Mutating a nanobody against a Sel1 repeat protein

Our target is a Sel1 domain repeat-containing protein from Burkholderiaceae, possibly just one domain of it.

The target sequence: MYRRLLAPGLLLLLAACAQDPSVTRNTVRICNDTGCSDRQKDQVSYQKSNDADGREDPRTVSLKQAAKAQPKAAYDLGLRYFRGDGVRQDSYQALKWMRDAAERGDLNAQKALGSFYLFGLEEMGSDPREADKWLSIAASRGDKESKKLLELARKAQKEDEEDWKWRTQWRDVYYGYWYSGYPYYGVWNQTYWYY

The starting nanobody, numbered sequentially along the chain: QVQLAETGGGLVQPGGARTLSCAASESVEPIFVVGWYRQAPGKPRELVAEIDFDGDINYGDSLKGRFTISRDNAANTVNLQMNNLAPEDTALYYCNALKFRGRDPTDYWGQGTQVTVSS

The predicted pose of the binder on its target:
Amino acid sequence: MYRRLLAPGLLLLLAACAQDPSVTRNTVRICNDTGCSDRQKDQVSYQKSNDADGREDPRTVSLKQAAKAQPKAAYDLGLRYFRGDGVRQDSYQALKWMRDAAERGDLNAQKALGSFYLFGLEEMGSDPREADKWLSIAASRGDKESKKLLELARKAQKEDEEDWKWRTQWRDVYYGYWYSGYPYYGVWNQTYWYY
Amino acid sequence: QVQLAETGGGLVQPGGARTLSCAASESVEPIFVVGWYRQAPGKPRELVAEIDFDGDINYGDSLKGRFTISRDNAANTVNLQMNNLAPEDTALYYCNALKFRGRDPTDYWGQGTQVTVSS
Repeated sequence: MYRRLLAPGLLLLLAACAQDPSVTRNTVRICNDTGCSDRQKDQVSYQKSNDADGREDPRTVSLKQAAKAQPKAAYDLGLRYFRGDGVRQDSYQALKWMRDAAERGDLNAQKALGSFYLFGLEEMGSDPREADKWLSIAASRGDKESKKLLELARKAQKEDEEDWKWRTQWRDVYYGYWYSGYPYYGVWNQTYWYY
Repeated sequence: QVQLAETGGGLVQPGGARTLSCAASESVEPIFVVGWYRQAPGKPRELVAEIDFDGDINYGDSLKGRFTISRDNAANTVNLQMNNLAPEDTALYYCNALKFRGRDPTDYWGQGTQVTVSS
């Protein structure tokens, strides 16, 4: 468009003045034992360093180390791999780390795996038997969402057509949770991830 | 397009209780996450409580126990019960509906209702 006195950018200012009732969210949720808070996206998310000579970002290196010792860090690393947040997006690494967290007892990881396998968030499609495994564990711990999804997983193992339509409609919702809705646990303090 | 209208604000004595109600202009689809946020002067807007389509609830930091959120699908309302109110709870309280659709979540906000706890 016109380079120096470009009016199109000023037209965006007019849109900002229109008081749109819907607002695009620019926050990332952090949740811990005392509750949840929303943090500005640029304070929590980061791009893999493009200016490093092929070296990983120190925050990513530190997170990978923490993930070996802490299920909460493994959960966060799994989400970051799914999102491409501080690492190259890689759904197999996302599942690997999320499964590691879930096997070590992280409830949020168990719930997230259940939804992943139930709705088939990868090209491989759904796996209702794997979903049943994780949802059963989360439901036994009192998780209400997992109790409802467990019923769907068991119907899906019987190839119920009615549940196919419901599952397709909700797949976008649970993809959204994996991509941006599920909170991280940890916060970076310039040196360490703390939980 | 969903329009949200909050009611129930006002002046409250310390230690008191109040229930806020949010009415939606249309039926909110089951895929919405609905909740309450608040903003005190000079502070960022913060989560108070939210409830999803399956009844899972997130509370803001240290609010669980004092605040309780519920959803009444028959009345198409989202209610926030607030107990043991303190001056720190003084804020403009906003109803929110959040729709996830793939990668692009969208928030809908009410105009807010003021809750003031006398000091």

All the structures and binding effects here are computed predictions, and none is a measurement.

We begin with p.Pro30Leu/p.Tyr59Pro/p.Phe100Leu, which, per the model, probably lowers affinity a great deal. In the starting binder, Pro30 grazes target Trp170, the Tyr59 backbone hydrogen-bonds to target Cys36, and Phe100 rests against target Gly176, Tyr177 and Gly181. Proline has no backbone NH to donate, and leucine lacks a flat ring, so either could hurt. The variant cannot be placed reliably, and the start remains the current lead.

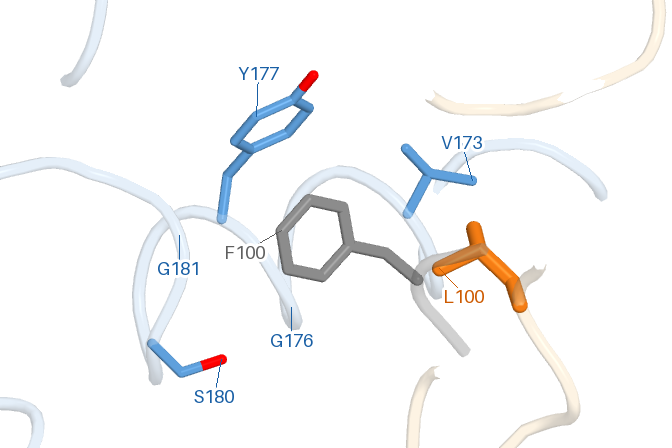
Here p.Phe100Leu is laid onto the earlier pose near target Gly176, Tyr177 and Gly181, with the old side chain gray, the new one orange and target residues blue. In every panel, a dashed line is a polar contact in that particular model; the text counts only contacts that most of the models share.

In comparison to the current lead, the binder carrying p.Glu50Gln/p.Asn96Ile/p.Asp107Gly shows a large predicted loss of affinity. Binder Glu50 and Asp107 form salt bridges with target Arg29 and Arg25, respectively, while Asn96 only brushes Arg25. Removing both negative charges plausibly leaves those arginines without partners, though we get no trustworthy complex to check.

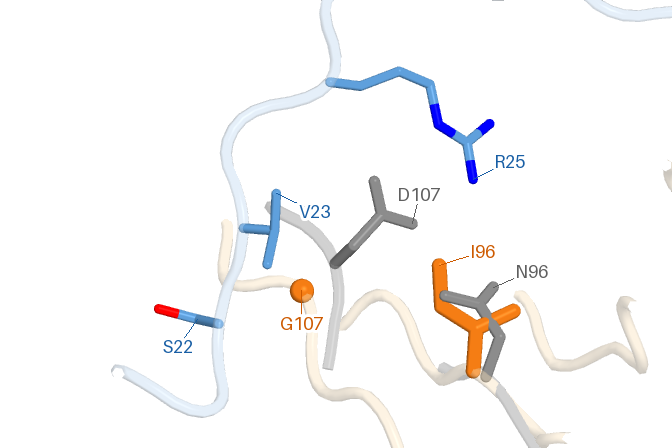
The earlier pose carries p.Asp107Gly and p.Asn96Ile beside target Ser22, Val23 and Arg25.

After p.Asn58Thr/p.Gly102Phe, the binder is expected to fall far below the current lead in affinity. Binder Asn58 lies against target Cys36, and Gly102, in CDR3, makes a backbone hydrogen bond with target Asp172. Glycine can adopt shapes that other residues resist, so phenylalanine may distort this loop. With the docking uncertain, that is only an inference.

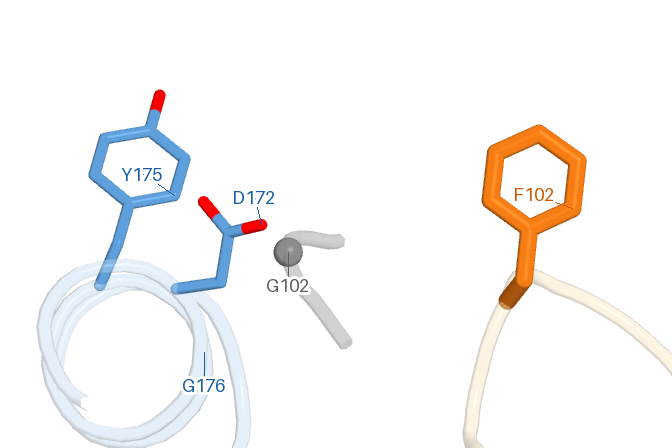
We see p.Gly102Phe overlaid on the earlier pose, near target Asp172, Tyr175 and Gly176.

The predicted status of p.Phe53Trp/p.Phe100Tyr is affinity greatly improved over the current lead. Binder Phe53 sits among target Trp170, Val173, Tyr174 and Tyr177. Tryptophan keeps Trp170, trades the other packing for Lys148 and Leu149, and hydrogen-bonds to Tyr174. Binder Tyr100 keeps the old ring's neighbors and adds target Val173. Elsewhere, binder Asp54 gains a hydrogen bond to the backbone of target Glu145, and Asp107 settles against target Arg25.

Slightly larger rings with a polar group seem to suit this aromatic surface, although we cannot divide the credit. Both mutations carry forward in the new current lead.

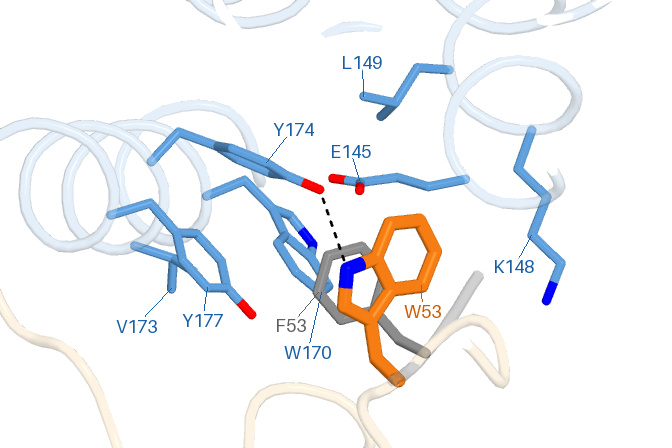
This is p.Phe53Trp among target Lys148, Leu149, Trp170 and Tyr174.

Put simply, p.Phe32Leu/p.Asp56Ser/p.Gly102Phe makes the binder stick much less tightly in the model. Binder Phe32 has no lasting target contact, but Asp56 forms a salt bridge with target Lys111, despite the nearby acids Asp143 and Glu145. Serine gives up that charge, and Gly102 again takes on a bulky ring. No dependable pose emerges to separate these effects.

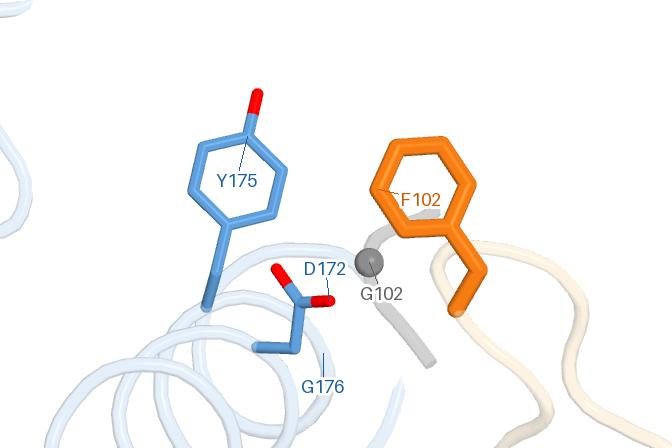
On the earlier pose, p.Gly102Phe appears with target Asp172 and Tyr175.

Per the model, p.Asp54Ser/p.Asn96Tyr/p.Tyr108Phe probably weakens binding sharply. Binder Asp54 touches target Glu145 and Lys148, Asn96 skims target Arg25, and Tyr108 leans on target Ser22. Serine might ease repulsion from Glu145, but offers less surface, while tyrosine at 96 could crowd Arg25. The complex is too uncertain to tell us which matters.

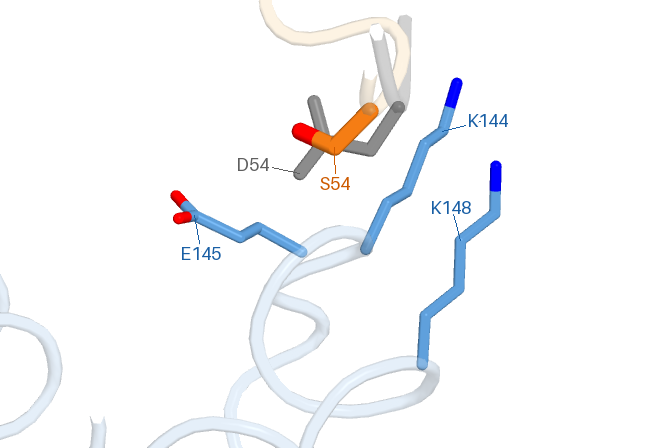
The overlay places p.Asp54Ser near target Lys144, Glu145 and Lys148 in the earlier pose.

Compared with the current lead, the binder carrying p.Leu98Val/p.Tyr100Lys/p.Thr106Val shows a steep drop in computed affinity and no well-defined docking. Binder Leu98 meets target Arg25, and Thr106 just reaches target Ser22. Valine shortens the reach of position 98, while lysine replaces the ring beside target Gly176 and Tyr177 with a flexible, charged chain, probably a poor match there.

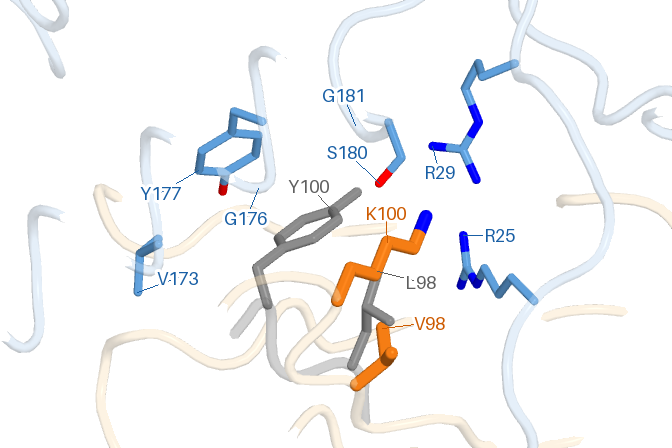
Laid onto the earlier pose, p.Tyr100Lys and p.Leu98Val are shown with target Arg25, Gly176 and Tyr177.

After p.Arg103Gly/p.Pro105Ser, we expect a major loss in affinity relative to the current lead. Binder Arg103 lies against target Tyr179, and Pro105 against target Arg25. Arginine's long chain and flat charged tip pair well with aromatic rings, and glycine offers neither. Both mutations may also loosen CDR3, and the model finds no convincing placement.

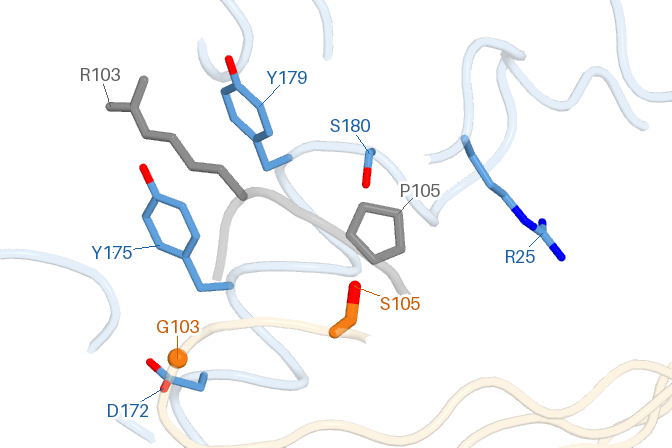
Target Arg25, Tyr175 and Tyr179 accompany p.Arg103Gly and p.Pro105Ser on the earlier pose.

For p.Glu26Trp/p.Asn58Ser/p.Arg103Met, the predicted status is affinity much diminished versus the current lead. Binder Glu26 makes no persistent contact, and serine shortens the side chain touching target Cys36. Methionine keeps much of Arg103's length but drops its charged tip, hinting that length alone may not satisfy target Tyr179. Again the binding geometry is unresolved.

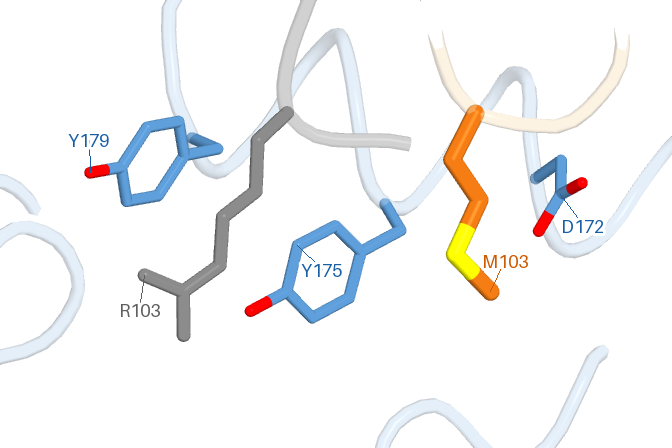
Here p.Arg103Met is superimposed on the earlier pose by target Asp172, Tyr175 and Tyr179.

Put simply, p.Asp52Phe/p.Asp54Met/p.Pro105Ser is predicted to make the binder stick more tightly. Both binder aspartates sit near target Glu145, negative against negative. Now Phe52 rests on target Tyr177, and Met54 keeps Glu145 and Lys148 while reaching Trp166 and Trp170. Relieving repulsion while covering aromatic surface is a reasonable explanation.

Binder Leu47 also meets target Arg29, and Asp56 moves against target Glu145. There are costs: position 105 lets go of target Arg25, and binder Trp53 loses target Lys148, Leu149 and its hydrogen bond to Tyr174. All three mutations pass into the new current lead. Notice that p.Pro105Ser has now appeared in both a predicted loss and a predicted gain, so its own effect remains unknown.

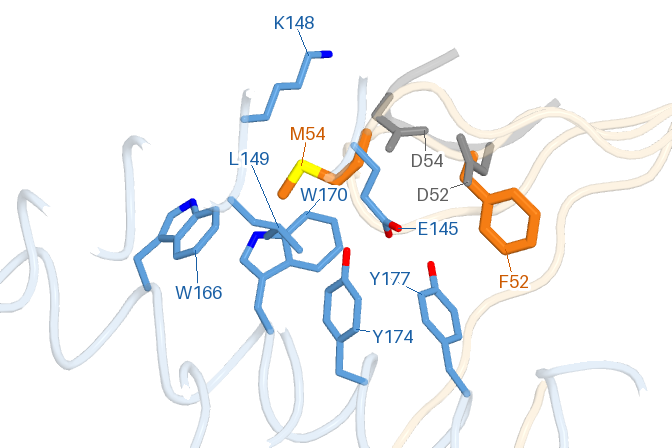
We see p.Asp54Met and p.Asp52Phe with target Glu145, Lys148, Trp166, Trp170 and Tyr177.

According to the model, p.Asn58Tyr/p.Arg101Lys/p.Ser105Tyr probably lowers affinity substantially. Binder Tyr58 keeps target Cys36 and adds Pro183, while Lys101, like the arginine, hardly meets target Asp172. Tyr105 newly reaches target Met1, Val23 and Arg25, with a backbone hydrogen bond to Val23. But the binder moves, breaking its Asp107 salt bridge to Arg25, its Tyr37 hydrogen bond to Arg29 and its Met54 contact with Trp170. The new contacts apparently cannot repay those losses.

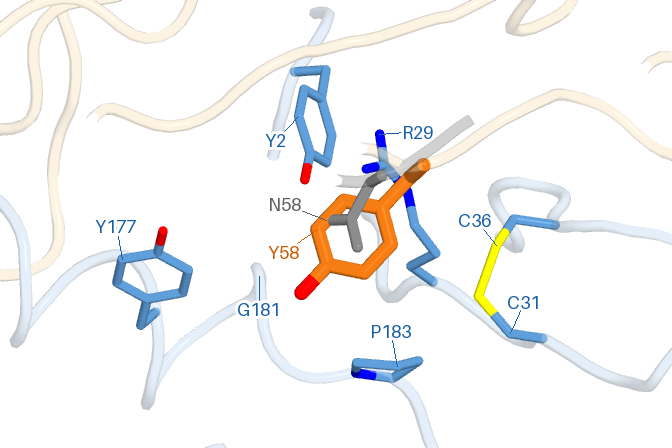
This view shows p.Asn58Tyr near target Cys36 and Pro183.

Against the current lead, the binder carrying p.Met54Asp/p.Asp56Thr shows a large predicted loss of affinity, with no secure pose. Aspartate at 54 replaces the methionine touching target Trp166 and Trp170 and returns a negative charge beside Glu145. Threonine at 56 cannot form the salt bridge to target Lys111. Earlier leads dock with Asp54, which casts some suspicion on position 56.

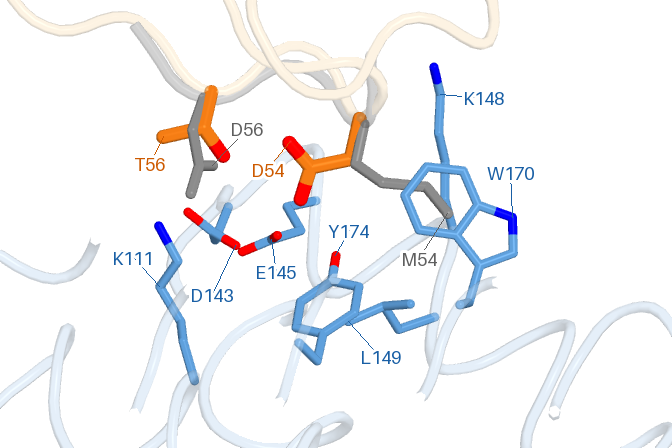
The earlier pose holds p.Met54Asp and p.Asp56Thr near target Lys111, Glu145 and Trp170.

After p.Asp56Asn/p.Tyr100Glu/p.Arg101Tyr, modelled affinity falls well short of the current lead. Asparagine keeps binder Asp56's shape but not its charge for target Lys111. Glutamate removes the ring beside target Tyr177, and tyrosine replaces a binder arginine at the fringe of target Asp172. The first two look the likelier causes, but we have no reliable structure.

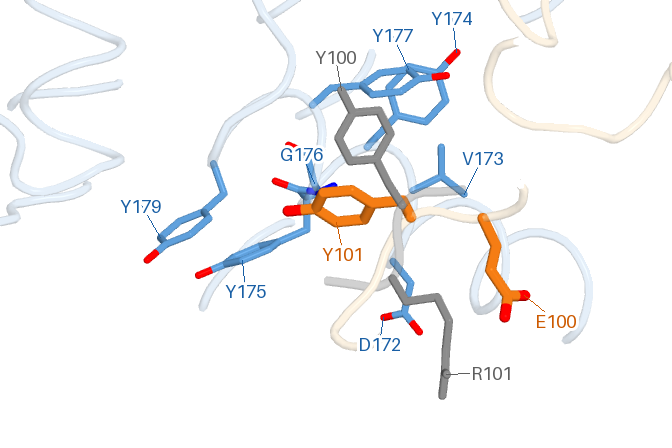
Overlaid on the earlier pose, p.Arg101Tyr and p.Tyr100Glu appear beside target Asp172, Gly176 and Tyr177.

The computed status of p.Tyr59Phe/p.Gly102Leu is affinity heavily diminished versus the current lead. The binder shifts, and both positions lose their backbone hydrogen bonds, 59 to target Cys36 and 102 to target Asp172. Binder Leu102 finds target Tyr175, Phe32 finds Gly181, and Tyr100 gains Tyr179 and a hydrogen bond to Ser180. Meanwhile, binder Ile31 leaves target Val173, and Tyr37 and Leu47 leave Arg29. Side-chain changes, it seems, can undo backbone pairing.

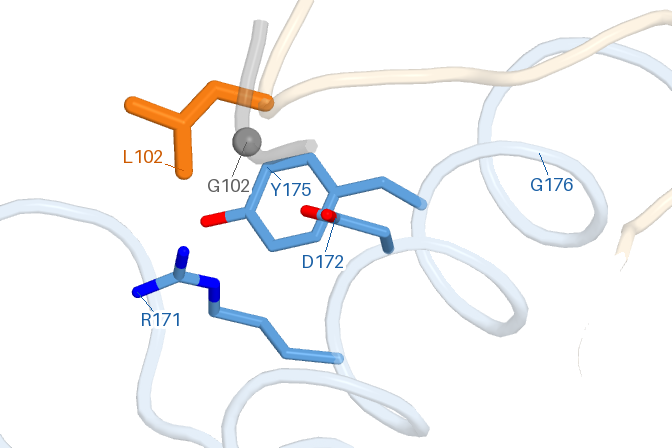
Here is p.Gly102Leu with target Asp172, Tyr175 and Gly176.

In plain terms, p.Phe52Tyr/p.Trp53Glu/p.Ser105Arg makes the modelled binder stick far less tightly. Binder Tyr52 still meets target Tyr177, and Glu53 touches target Trp170 and Val173, but puts a charge on a greasy surface. Binder Arg105 brings positive charge near target Arg25. The pose moves: binder Pro30 and Phe32 take over target Val173 from Ile31, while Tyr37 and Leu47 again lose target Arg29. Misplaced charge is a plausible cause.

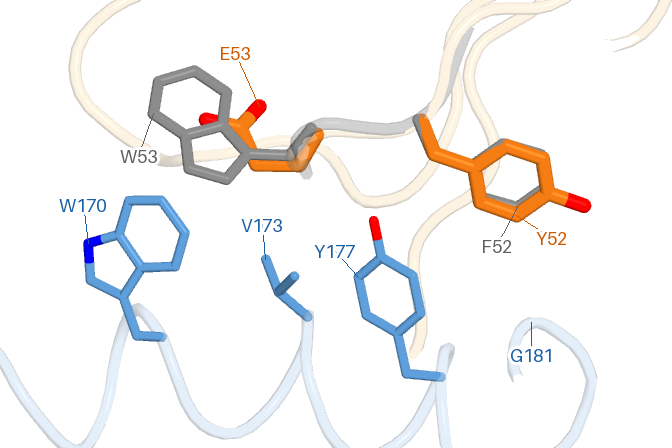
With the old binder laid onto the new pose, p.Trp53Glu and p.Phe52Tyr appear by target Trp170, Val173 and Tyr177.

Per the model, p.Ile31Phe/p.Asp56Gly/p.Tyr100Trp probably costs much of the affinity. Larger rings at binder positions 31 and 100 could overfill the spaces by target Val173 and Gly176. But glycine also removes the partner of target Lys111, and with no credible pose we cannot convict the rings.

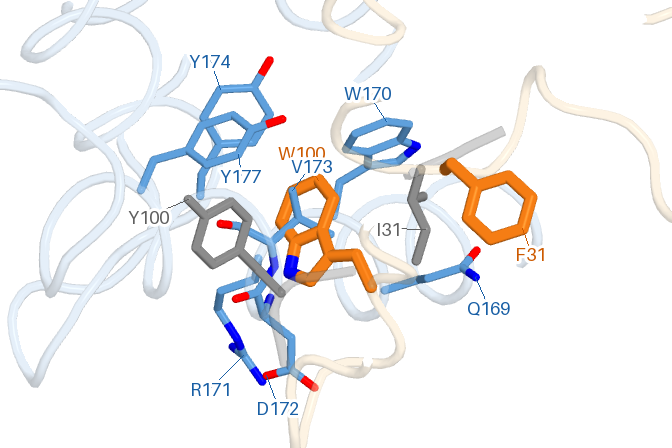
On the earlier pose, p.Tyr100Trp and p.Ile31Phe are drawn with target Trp170, Val173 and Tyr177.

In comparison to the current lead, the binder carrying p.Met54Phe/p.Gly102Arg shows a severe predicted loss of affinity. A rigid ring may not fit where binder Met54 bends among target Lys148, Trp166 and Trp170. Arginine might seem suited to target Asp172, but binder Gly102 binds it through the backbone, which a side chain could disturb. The docking stays uncertain.

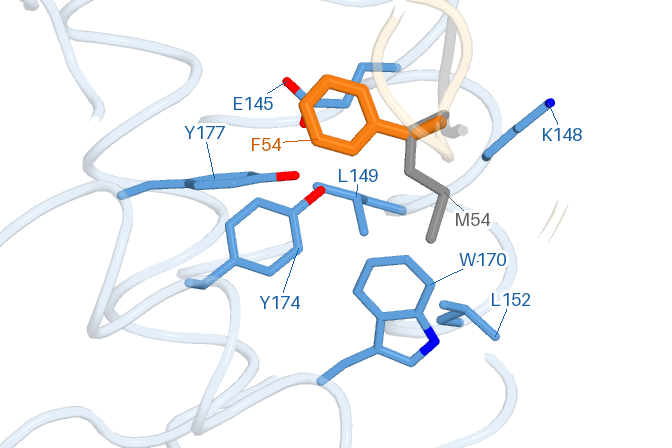
The overlay sets p.Met54Phe on the earlier pose among target Glu145, Lys148 and Trp170.

After p.Asp56His/p.Arg101Leu/p.Gly102Ala, the binder is expected to lose a great deal of affinity relative to the current lead. Histidine gives up the negative charge facing target Lys111, leucine removes a light touch on target Asp172, and even alanine restricts the backbone at binder position 102. No firm pose lets us choose among these explanations.

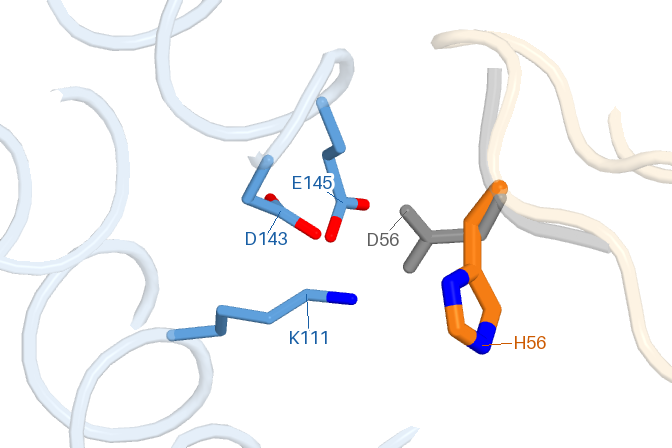
Laid onto the earlier pose, p.Asp56His faces target Lys111, Asp143 and Glu145.

The best design overall therefore carries p.Asp52Phe/p.Phe53Trp/p.Asp54Met/p.Phe100Tyr/p.Pro105Ser. It is predicted to bind far better than the start, with a confidently modelled interface.

Its sequence: QVQLAETGGGLVQPGGARTLSCAASESVEPIFVVGWYRQAPGKPRELVAEIFWMGDINYGDSLKGRFTISRDNAANTVNLQMNNLAPEDTALYYCNALKYRGRDSTDYWGQGTQVTVSS

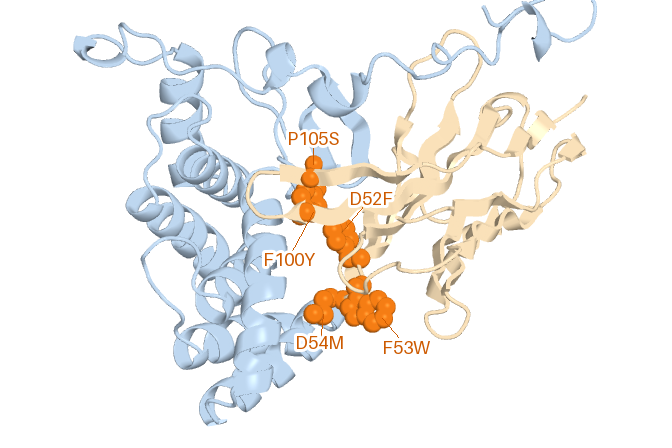
The whole final complex shows the target in pale blue, the binder in pale orange and the side chains that differ from the start as orange spheres.

So what does this target want? The predictions favor hydrophobic CDR2 side chains against its aromatic patch: Phe52 on target Tyr177, Trp53 on Trp170, and a flexible Met54 reaching Trp166 and Trp170. In CDR3, they favor tyrosine at 100 against target Gly176, Tyr177 and Gly181, and arginine at 103 against Tyr175 and Tyr179.

They also favor acids where there is a positive partner: binder Glu50 for target Arg29, Asp56 for Lys111 and Asp107 for Arg25. Binder Tyr37 and Leu47 help hold Arg29, while the backbone at 59, 61 and 62 pairs with target Cys36 and Thr34, and Gly102 with Asp172.

The predictions discourage replacing binder Asp56 or Gly102, putting charge at 53 or 100, and adding bulk that displaces existing polar contacts. Since every mutation here comes with others, these are preferences inferred from combinations, and no single substitution is proven.